# Substitutions in a helical minibinder against FlhE

The target was the protein FlhE from Halomonas cupida, or possibly one domain of it. The site examined was a surface formed mainly by β-strands and neighboring loops. The structures and outcomes described here were all computed, and no binding was measured.

Target sequence: MKRTFLRLWMTGLLSAITLGSASQCLAAPGSWVANVPRLNVSSCQVDRQSAEMTAPSGQRGIIDSVSWQYRSPPGSRMTARLCLQDRCLRLDLARGTSRYFAGLPASGPFTFRFRLADGQQPVVVDSMSLIVNHR

Starting binder sequence: DEIIRIIQRRYRQLINNMRQLYQQIIEQNRRRRRDRRQDDQTRWQLRQFRRQFRRDAREFIRFIIRLLQ

In silico complex, binder last:
């Protein structure tokens, strides 16, 4: 079922293409995905940092966009950030896409970083995923 | 002749790149214990895959249109 559905969507999308005008560089675009282990977030003063997320097989490219996901218990109050080295994007939503890192090298390393709000009890963040789309 | 070869090369690149991303998603999720949280994460990743594929397909068509101008 899933393989048939995916094939139909891929075939149908190529057949039903819309009009476009912008030309892109002939370099081949790519994407990579990373998942990292759960993280215990226990401090309101110091960020807790996830494992590093880097491109597999030494992929080289320039970031076009990134998409992220994490999960925390409902009602958790904390600051979440996605960082490429020390350049960080504040994450207002647990899932999203951003062009904030566009133009930077796509190899990583990325980390998620979390800090508790004052008075928040420690929480576990899991299901952390990153997809990096690059050129 | 030359134009057709260029289009075929770009199409192969698109398909290969998308196949690689799909295989990365499947491989990473096969190594983990299956549960409800894992299924939700995989569904999210597949939605991102579909979005990226649509975007790349639109850019491929734009490339063809520019090439024929």
């Amino acid at each position: 079922m899933k393989r048939t559905f995916l094939r139909l969507w891929m075939t149908g999308l190529l057949s039903a293409i819309t009009l476009g005008s912008a030309s892109q560089c002939l370099a081949a675009p790519g994407s990579w995905v990373a998942n990292v282990p759960r993280l215990n977030v226990s401090s309101c003063q110091v960020d807790r940092q996830s494992a590093e997320m880097t491109a597999p097989s030494g992929q080289r490219g320039i970031i076009d966009s990134v998409s992220w996901q994490y999960r925390s218990p409902p009602g958790s109050r904390m600051t979440a950030r996605l960082c490429l080295q020390d350049r960080c994007l504040r994450l207002d939503l647990a899932r999203g896409t951003s062009r904030y890192f566009a133009g930077l090298p796509a190899s990583g390393p990325f980390t998620f970083r979390f800090r508790l709000a004052d008075g928040q009890q420690p929480v576990v963040v899991d299901s952390m995923s990153l997809i990096v789309n690059h050129r | 002749d030359e134009i057709i070869r260029i289009i075929q090369r770009r199409y192969r690149q698109l398909i290969n790149n998308m196949r690689q991303l799909y295989q990365q998603i499947i491989e990473q999720n096969r190594r983990r214990r299956r549960d409800r949280r894992q299924d939700d994460q995989t569904r999210w990743q597949l939605r991102q895959f579909r979005r990226q594929f649509r975007r790349d397909a639109r850019e491929f068509i734009r490339f063809i249109i520019r090439l024929l101008q």

The 69-residue binder had two helices and initially lacked a reliable bound pose. Each design was made from, and compared with, the best one up to that point, called the reference. All substitutions were in the binder.

## Arginine in place of Gln52

Arginine in place of Gln52, in the second helix, was predicted to destabilize the complex and was dropped. It added positive charge to an already arginine-rich binder, but neither version docked reliably, so no contact could account for the result.

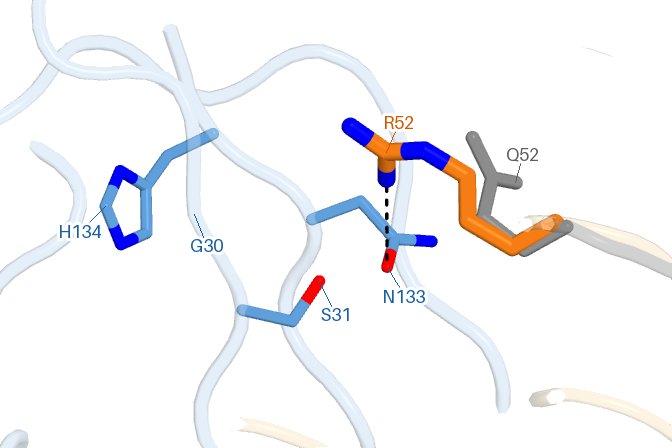
Arginine in place of Gln52 near target Gly30, Ser31, Asn133 and His134, with the old binder overlaid on the new pose (old side chain gray, new orange, target residues blue). The close-ups each come from a single predicted structure, whose polar contacts are dashed; the text goes by what most predictions agree on, which may be fewer bonds.

## Leucine in place of Arg66

Predicted stability was essentially unchanged with leucine in place of Arg66, near the end of the second helix. Exchanging a charge for a hydrophobic group left the pose uncertain, and the starting design remained the reference.

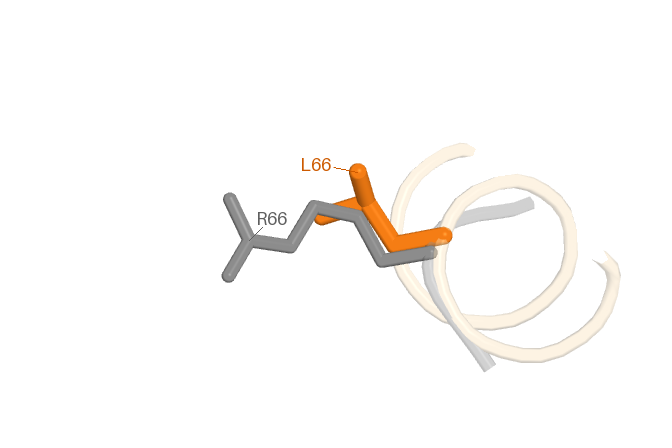
Leucine in place of Arg66, with the old binder overlaid on the new pose and no target residue close enough to draw.

## Glutamate in place of Arg37 and tyrosine in place of Arg66

Glutamate in place of Arg37 and tyrosine in place of Arg66, at opposite ends of the second helix, together destabilized the modelled complex. With no dependable pose, the charge reversal and the new aromatic ring could not be judged separately. Neither was kept.

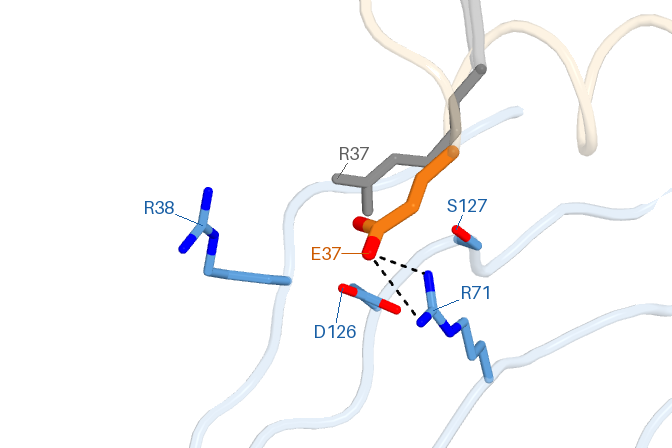
Glutamate in place of Arg37, with target Arg38, Arg71, Asp126 and Ser127.

## Aspartate in place of Arg66

Aspartate in place of Arg66 made little predicted difference and was not retained. The pose stayed unresolved whether this position was positive, hydrophobic or negative, suggesting that it was not what limited docking.

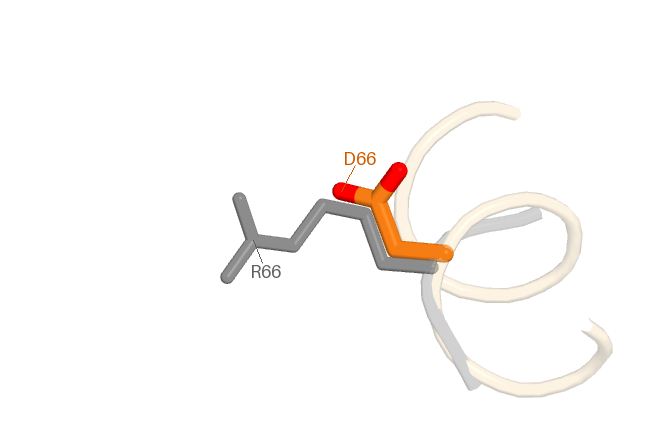
Aspartate in place of Arg66, with the old binder overlaid on the new pose and no target residue within drawing range.

## Leucine in place of Ala57 and arginine in place of Ile65

Leucine in place of Ala57, combined with arginine in place of Ile65, left predicted stability about level. Neither the bulkier nor the charged side chain, both in the second helix, engaged the target consistently. The reference stood.

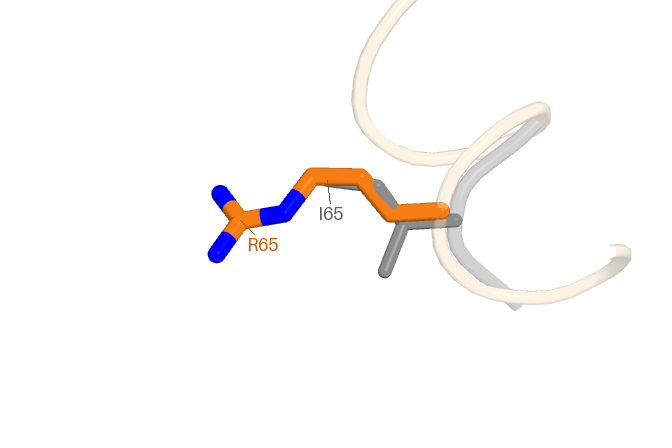
Arginine in place of Ile65, with the old binder overlaid on the new pose and no target residue near enough to show.

## Serine in place of Gln41 and phenylalanine in place of Arg62

Serine in place of Gln41 and phenylalanine in place of Arg62, both in the second helix, were predicted to stabilize the complex greatly. The binder now had a defined pose, in which Ser41 hydrogen-bonded to target Gln69, including through the backbone. A short polar side chain may have let the helix approach this strand more closely.

Phe62 made no lasting target contact, but it could have acted through the binder's fold or charge, so neither substitution could be credited alone. This design became the reference.

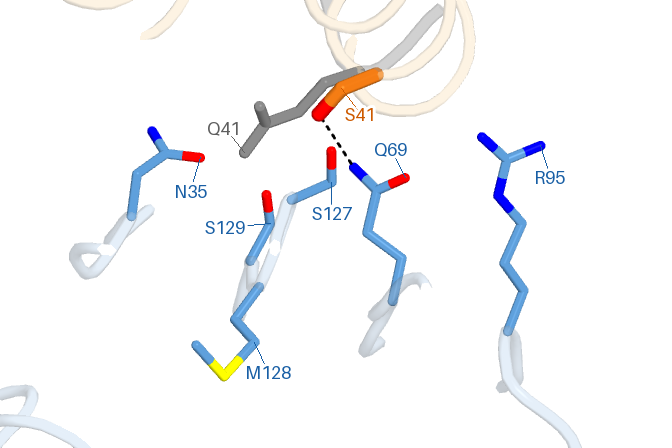
Serine in place of Gln41, with target Asn35, Gln69, Arg95 and Ser127 to Ser129.

## Lysine in place of Arg37 and leucine in place of Asp40

A large predicted destabilization followed when lysine in place of Arg37 was paired with leucine in place of Asp40. In the reference, binder Arg37 formed a salt bridge with target Asp126 and lay against target Arg71 despite their like charges. Binder Asp40 formed salt bridges with target Arg71 and Arg95.

After the substitutions, the defined pose was lost. Leucine cannot pair with arginine's charge, and lysine lacks the flat guanidinium group that can stack on another arginine. Either loss may have mattered, and both substitutions were discarded.

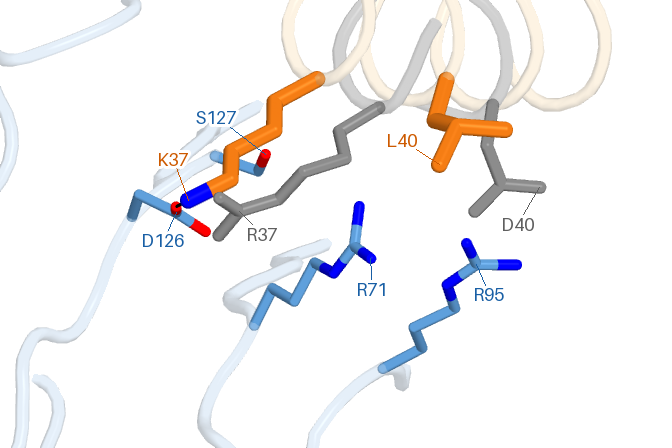
Lysine in place of Arg37 and leucine in place of Asp40, with target Arg71, Arg95, Asp126 and Ser127.

## Asparagine in place of Asp56

Asparagine in place of Asp56, in the second helix, stabilized the predicted complex and was carried forward. The aspartate had only grazed target Pro29, and the asparagine held no persistent contact, but binder Trp44 gained packing against target Ile131. The benefit may have been indirect, perhaps from removing a negative charge near a nonpolar proline.

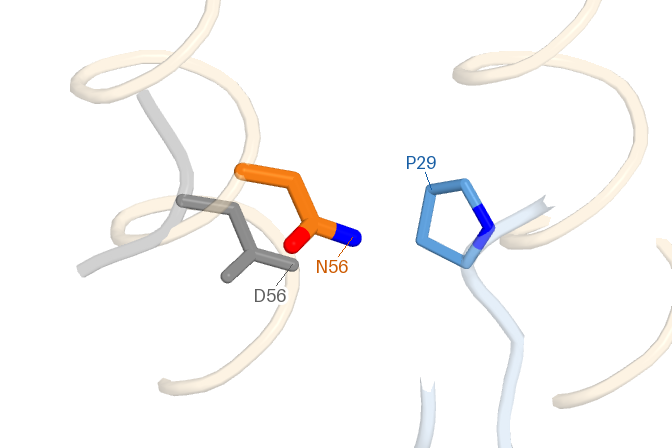
Asparagine in place of Asp56, with target Pro29.

## Phenylalanine in place of Leu21

With phenylalanine in place of Leu21, in the first helix, the complex was predicted to be more stable. Leucine had packed against target Ser31, Trp32 and Val33. Phenylalanine kept these contacts and also reached target Ile131 as the pose shifted. The larger ring probably covered this mostly hydrophobic patch more fully. The design became the new reference.

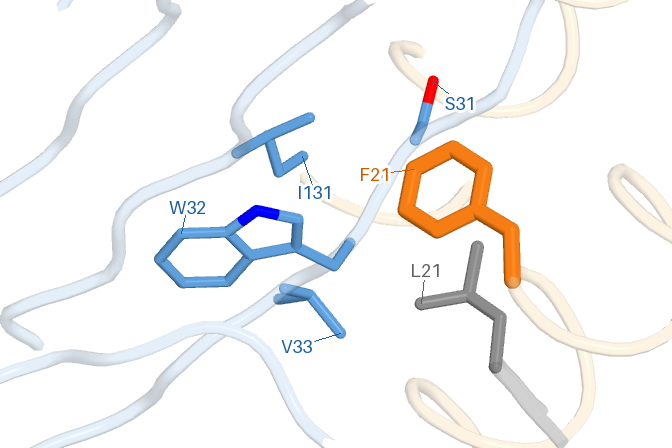
Phenylalanine in place of Leu21, with target Ser31, Trp32, Val33 and Ile131.

## Aspartate in place of Asn29

Aspartate in place of Asn29, late in the first helix, was predicted to destabilize the complex and was rejected. A marginal contact with target Asn35 disappeared and the binder moved. Binder Gln20 and Asp39 gained hydrogen bonds to target Gln59 and Ser127, respectively.

However, binder Ile25 lost its packing on target Val33, binder Gln28 its hydrogen bond to the target Asn35 backbone, and binder Arg37 its packing on target Arg71. These losses apparently outweighed the gains.

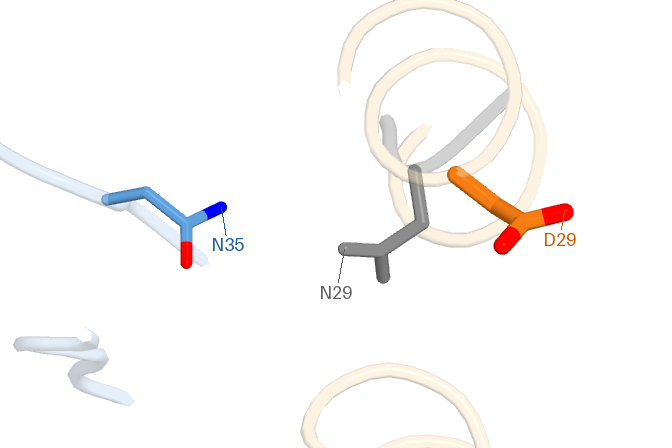
Aspartate in place of Asn29, with target Asn35.

## Proline in place of Arg36

Proline in place of Arg36 had no clear effect on predicted stability and was not adopted. The pose shifted, but neither residue contacted the target steadily. Proline was probably tolerated because the position lay at the start of the second helix, where its ring is least disruptive.

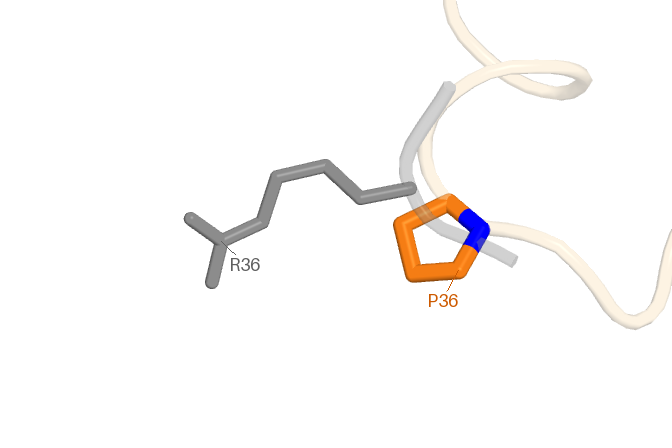
Proline in place of Arg36, with no target residue close enough to draw.

## Histidine in place of Gln52

The modelled complex was destabilized by histidine in place of Gln52, so glutamine stayed. Both residues hydrogen-bonded to and packed against target Asn133, and the contacts therefore did not explain the loss. The pose shifted, possibly to accommodate the less flexible ring.

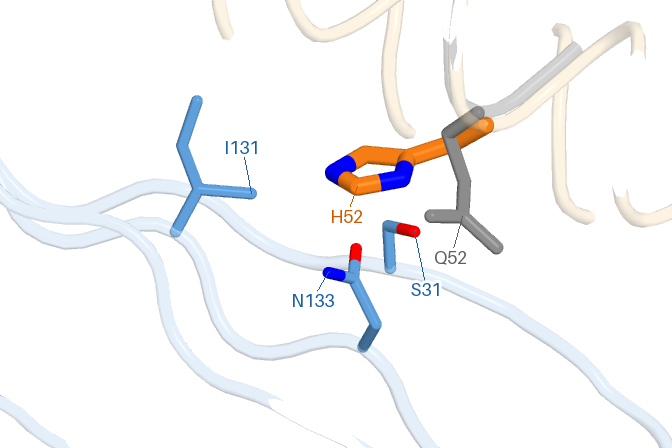
Histidine in place of Gln52, with target Ser31, Ile131 and Asn133.

## Isoleucine in place of Leu14 and asparagine in place of Gln52

Isoleucine in place of Leu14 together with asparagine in place of Gln52 was predicted to destabilize the complex. In the first helix, Leu14 had brushed target Ala28 and Pro29, whereas Ile14 packed on Pro29 in a shifted pose. Binder Asn52 hydrogen-bonded to target Ser31 and Asn133 but lost glutamine's packing on Asn133. The shorter amide may have fitted less well, although its effect was not isolated. Neither substitution was kept.

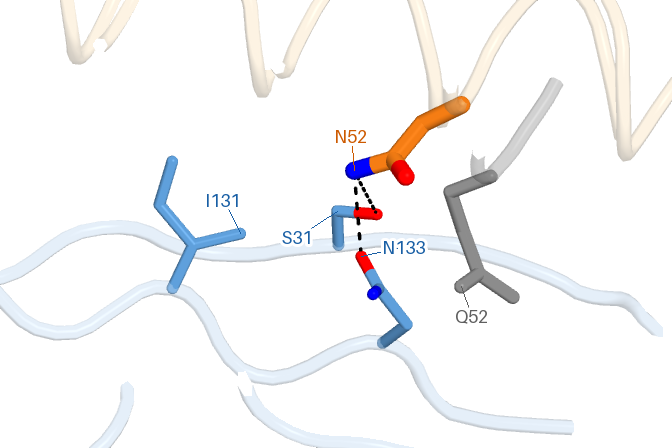
Asparagine in place of Gln52, with target Ser31, Ile131 and Asn133.

## Valine in place of Asn56

Valine in place of Asn56 neither stabilized nor destabilized the predicted complex appreciably. Valine packed against target Pro29, which asparagine only skimmed in the current reference. The pose also moved, and binder Gln52 lost its hydrogen bond to target Asn133, perhaps cancelling the gain. Asparagine was retained.

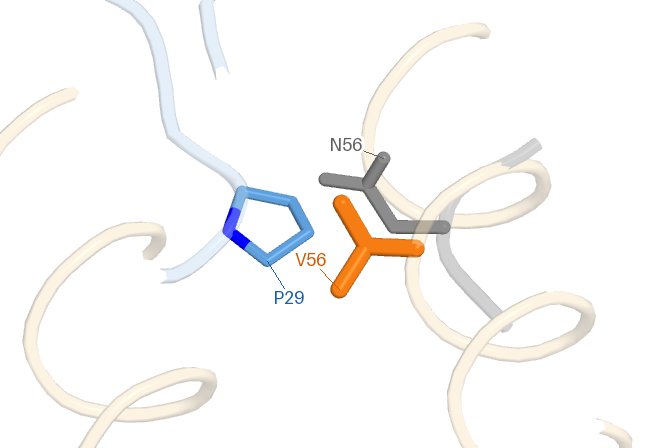
Valine in place of Asn56, with target Pro29.

## Glutamate in place of Leu67

Predicted stability stayed about the same with glutamate in place of Leu67, and the reference was kept. Although the pose shifted, neither side chain had a stable target contact, which probably explained the tolerance for charge at this end of the second helix.

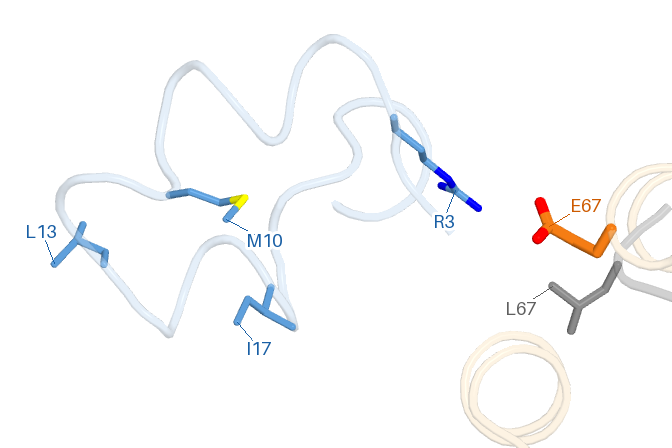
Glutamate in place of Leu67, with target Arg3, Met10, Leu13 and Ile17.

## Glutamate in place of Gln13

Glutamate in place of Gln13, in the first helix, was about neutral for the modelled complex and was not carried forward. Packing on target Ala28 dwindled to a light touch, while the shifted pose let binder Arg10 hydrogen-bond to the backbone of target Leu26. One may have offset the other.

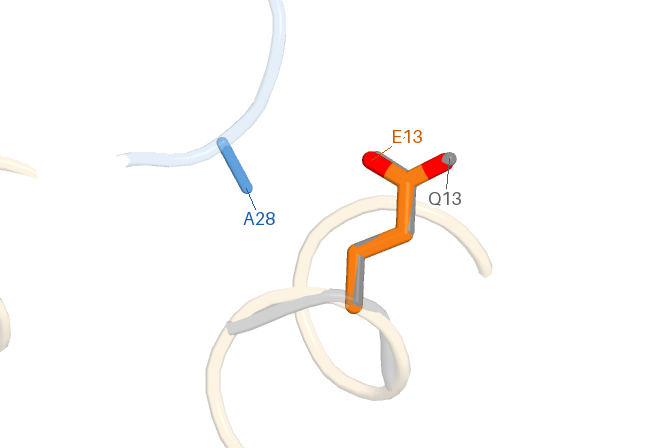
Glutamate in place of Gln13 beside target Ala28, with the old binder overlaid on the new pose.

## Alanine in place of Asp39 and lysine in place of Gln45

Alanine in place of Asp39 and lysine in place of Gln45, both in the second helix, were jointly predicted to destabilize the complex and were dropped. Position 39 had no regular target contact in either form. Binder Gln45 had hydrogen-bonded to target Asn35 and Ser129, whereas lysine kept only the Asn35 bond and packed on target Val33.

As the pose moved, binder Gln24 gained packing on Val33, but binder Ile25 lost it, and binder Gln28 lost its bond to the Asn35 backbone. An amide, which both donates and accepts hydrogen bonds, may suit this spot better, though the alanine could also have contributed.

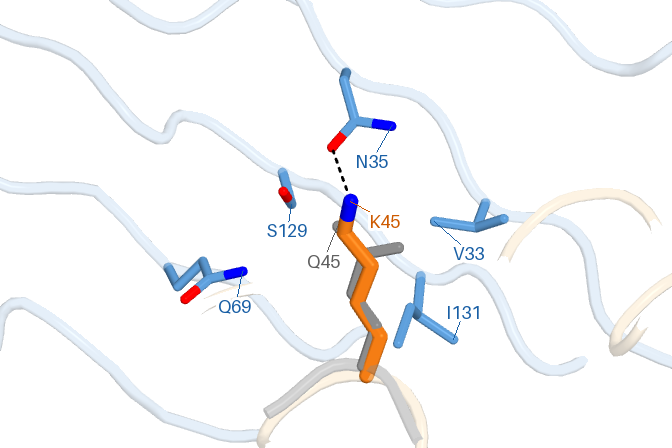
Lysine in place of Gln45, with target Val33, Asn35, Gln69, Ser129 and Ile131.

## The resulting design

The best design carried phenylalanine in place of Leu21, serine in place of Gln41, asparagine in place of Asp56 and phenylalanine in place of Arg62. Its complex was predicted to be far more stable than that of the starting design, with a confidently modelled interface.

Final binder sequence: DEIIRIIQRRYRQLINNMRQFYQQIIEQNRRRRRDRRQDDSTRWQLRQFRRQFRRNAREFIFFIIRLLQ

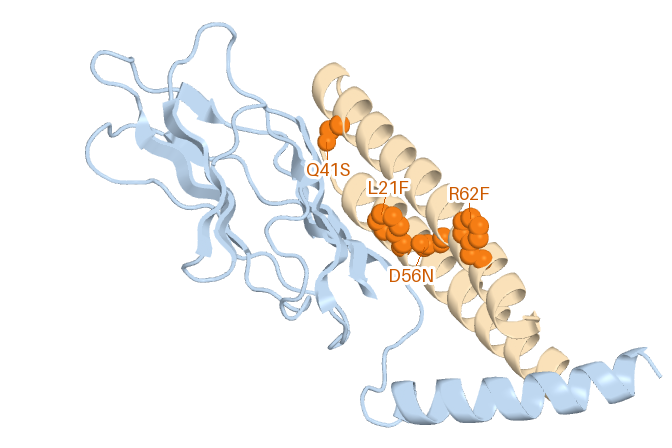
The whole final complex, with the target pale blue, the binder pale orange and side chains that differ from the start as orange spheres.

## What the predictions favored at this site

The predictions favored large hydrophobic side chains around target Ile131. Binder Phe21 reached it while covering target Ser31 to Val33, with binder Ile25 also on Val33. Binder Trp44, which was never varied, packed on Ile131 as well as target Ser67 to Gln69 and Arg95.

Neutral polar groups supplied many of the surrounding hydrogen bonds. Binder Asn17, Gln24 and Gln28 bonded to the target backbone between Pro29 and Asn35. The small Ser41 of the binder met target Gln69, while its Gln45 bridged target Asn35 and Ser129 and its Gln52 engaged target Asn133. Charged partners completed the interface, with binder Arg37 paired to target Asp126, binder Asp40 to target Arg95 and binder Glu59 to target Arg135. At binder position 56, an uncharged residue appeared preferable to aspartate.

The predictions argued against replacing binder Arg37 and Asp40 together, exchanging Gln52, or placing aspartate at position 29. They also disfavored designs that gave up the contacts of binder Ile25 and Gln28 with target Val33 and Asn35, even when new contacts formed elsewhere. Single substitutions at binder positions 13, 36, 66 and 67 offered no predicted gain.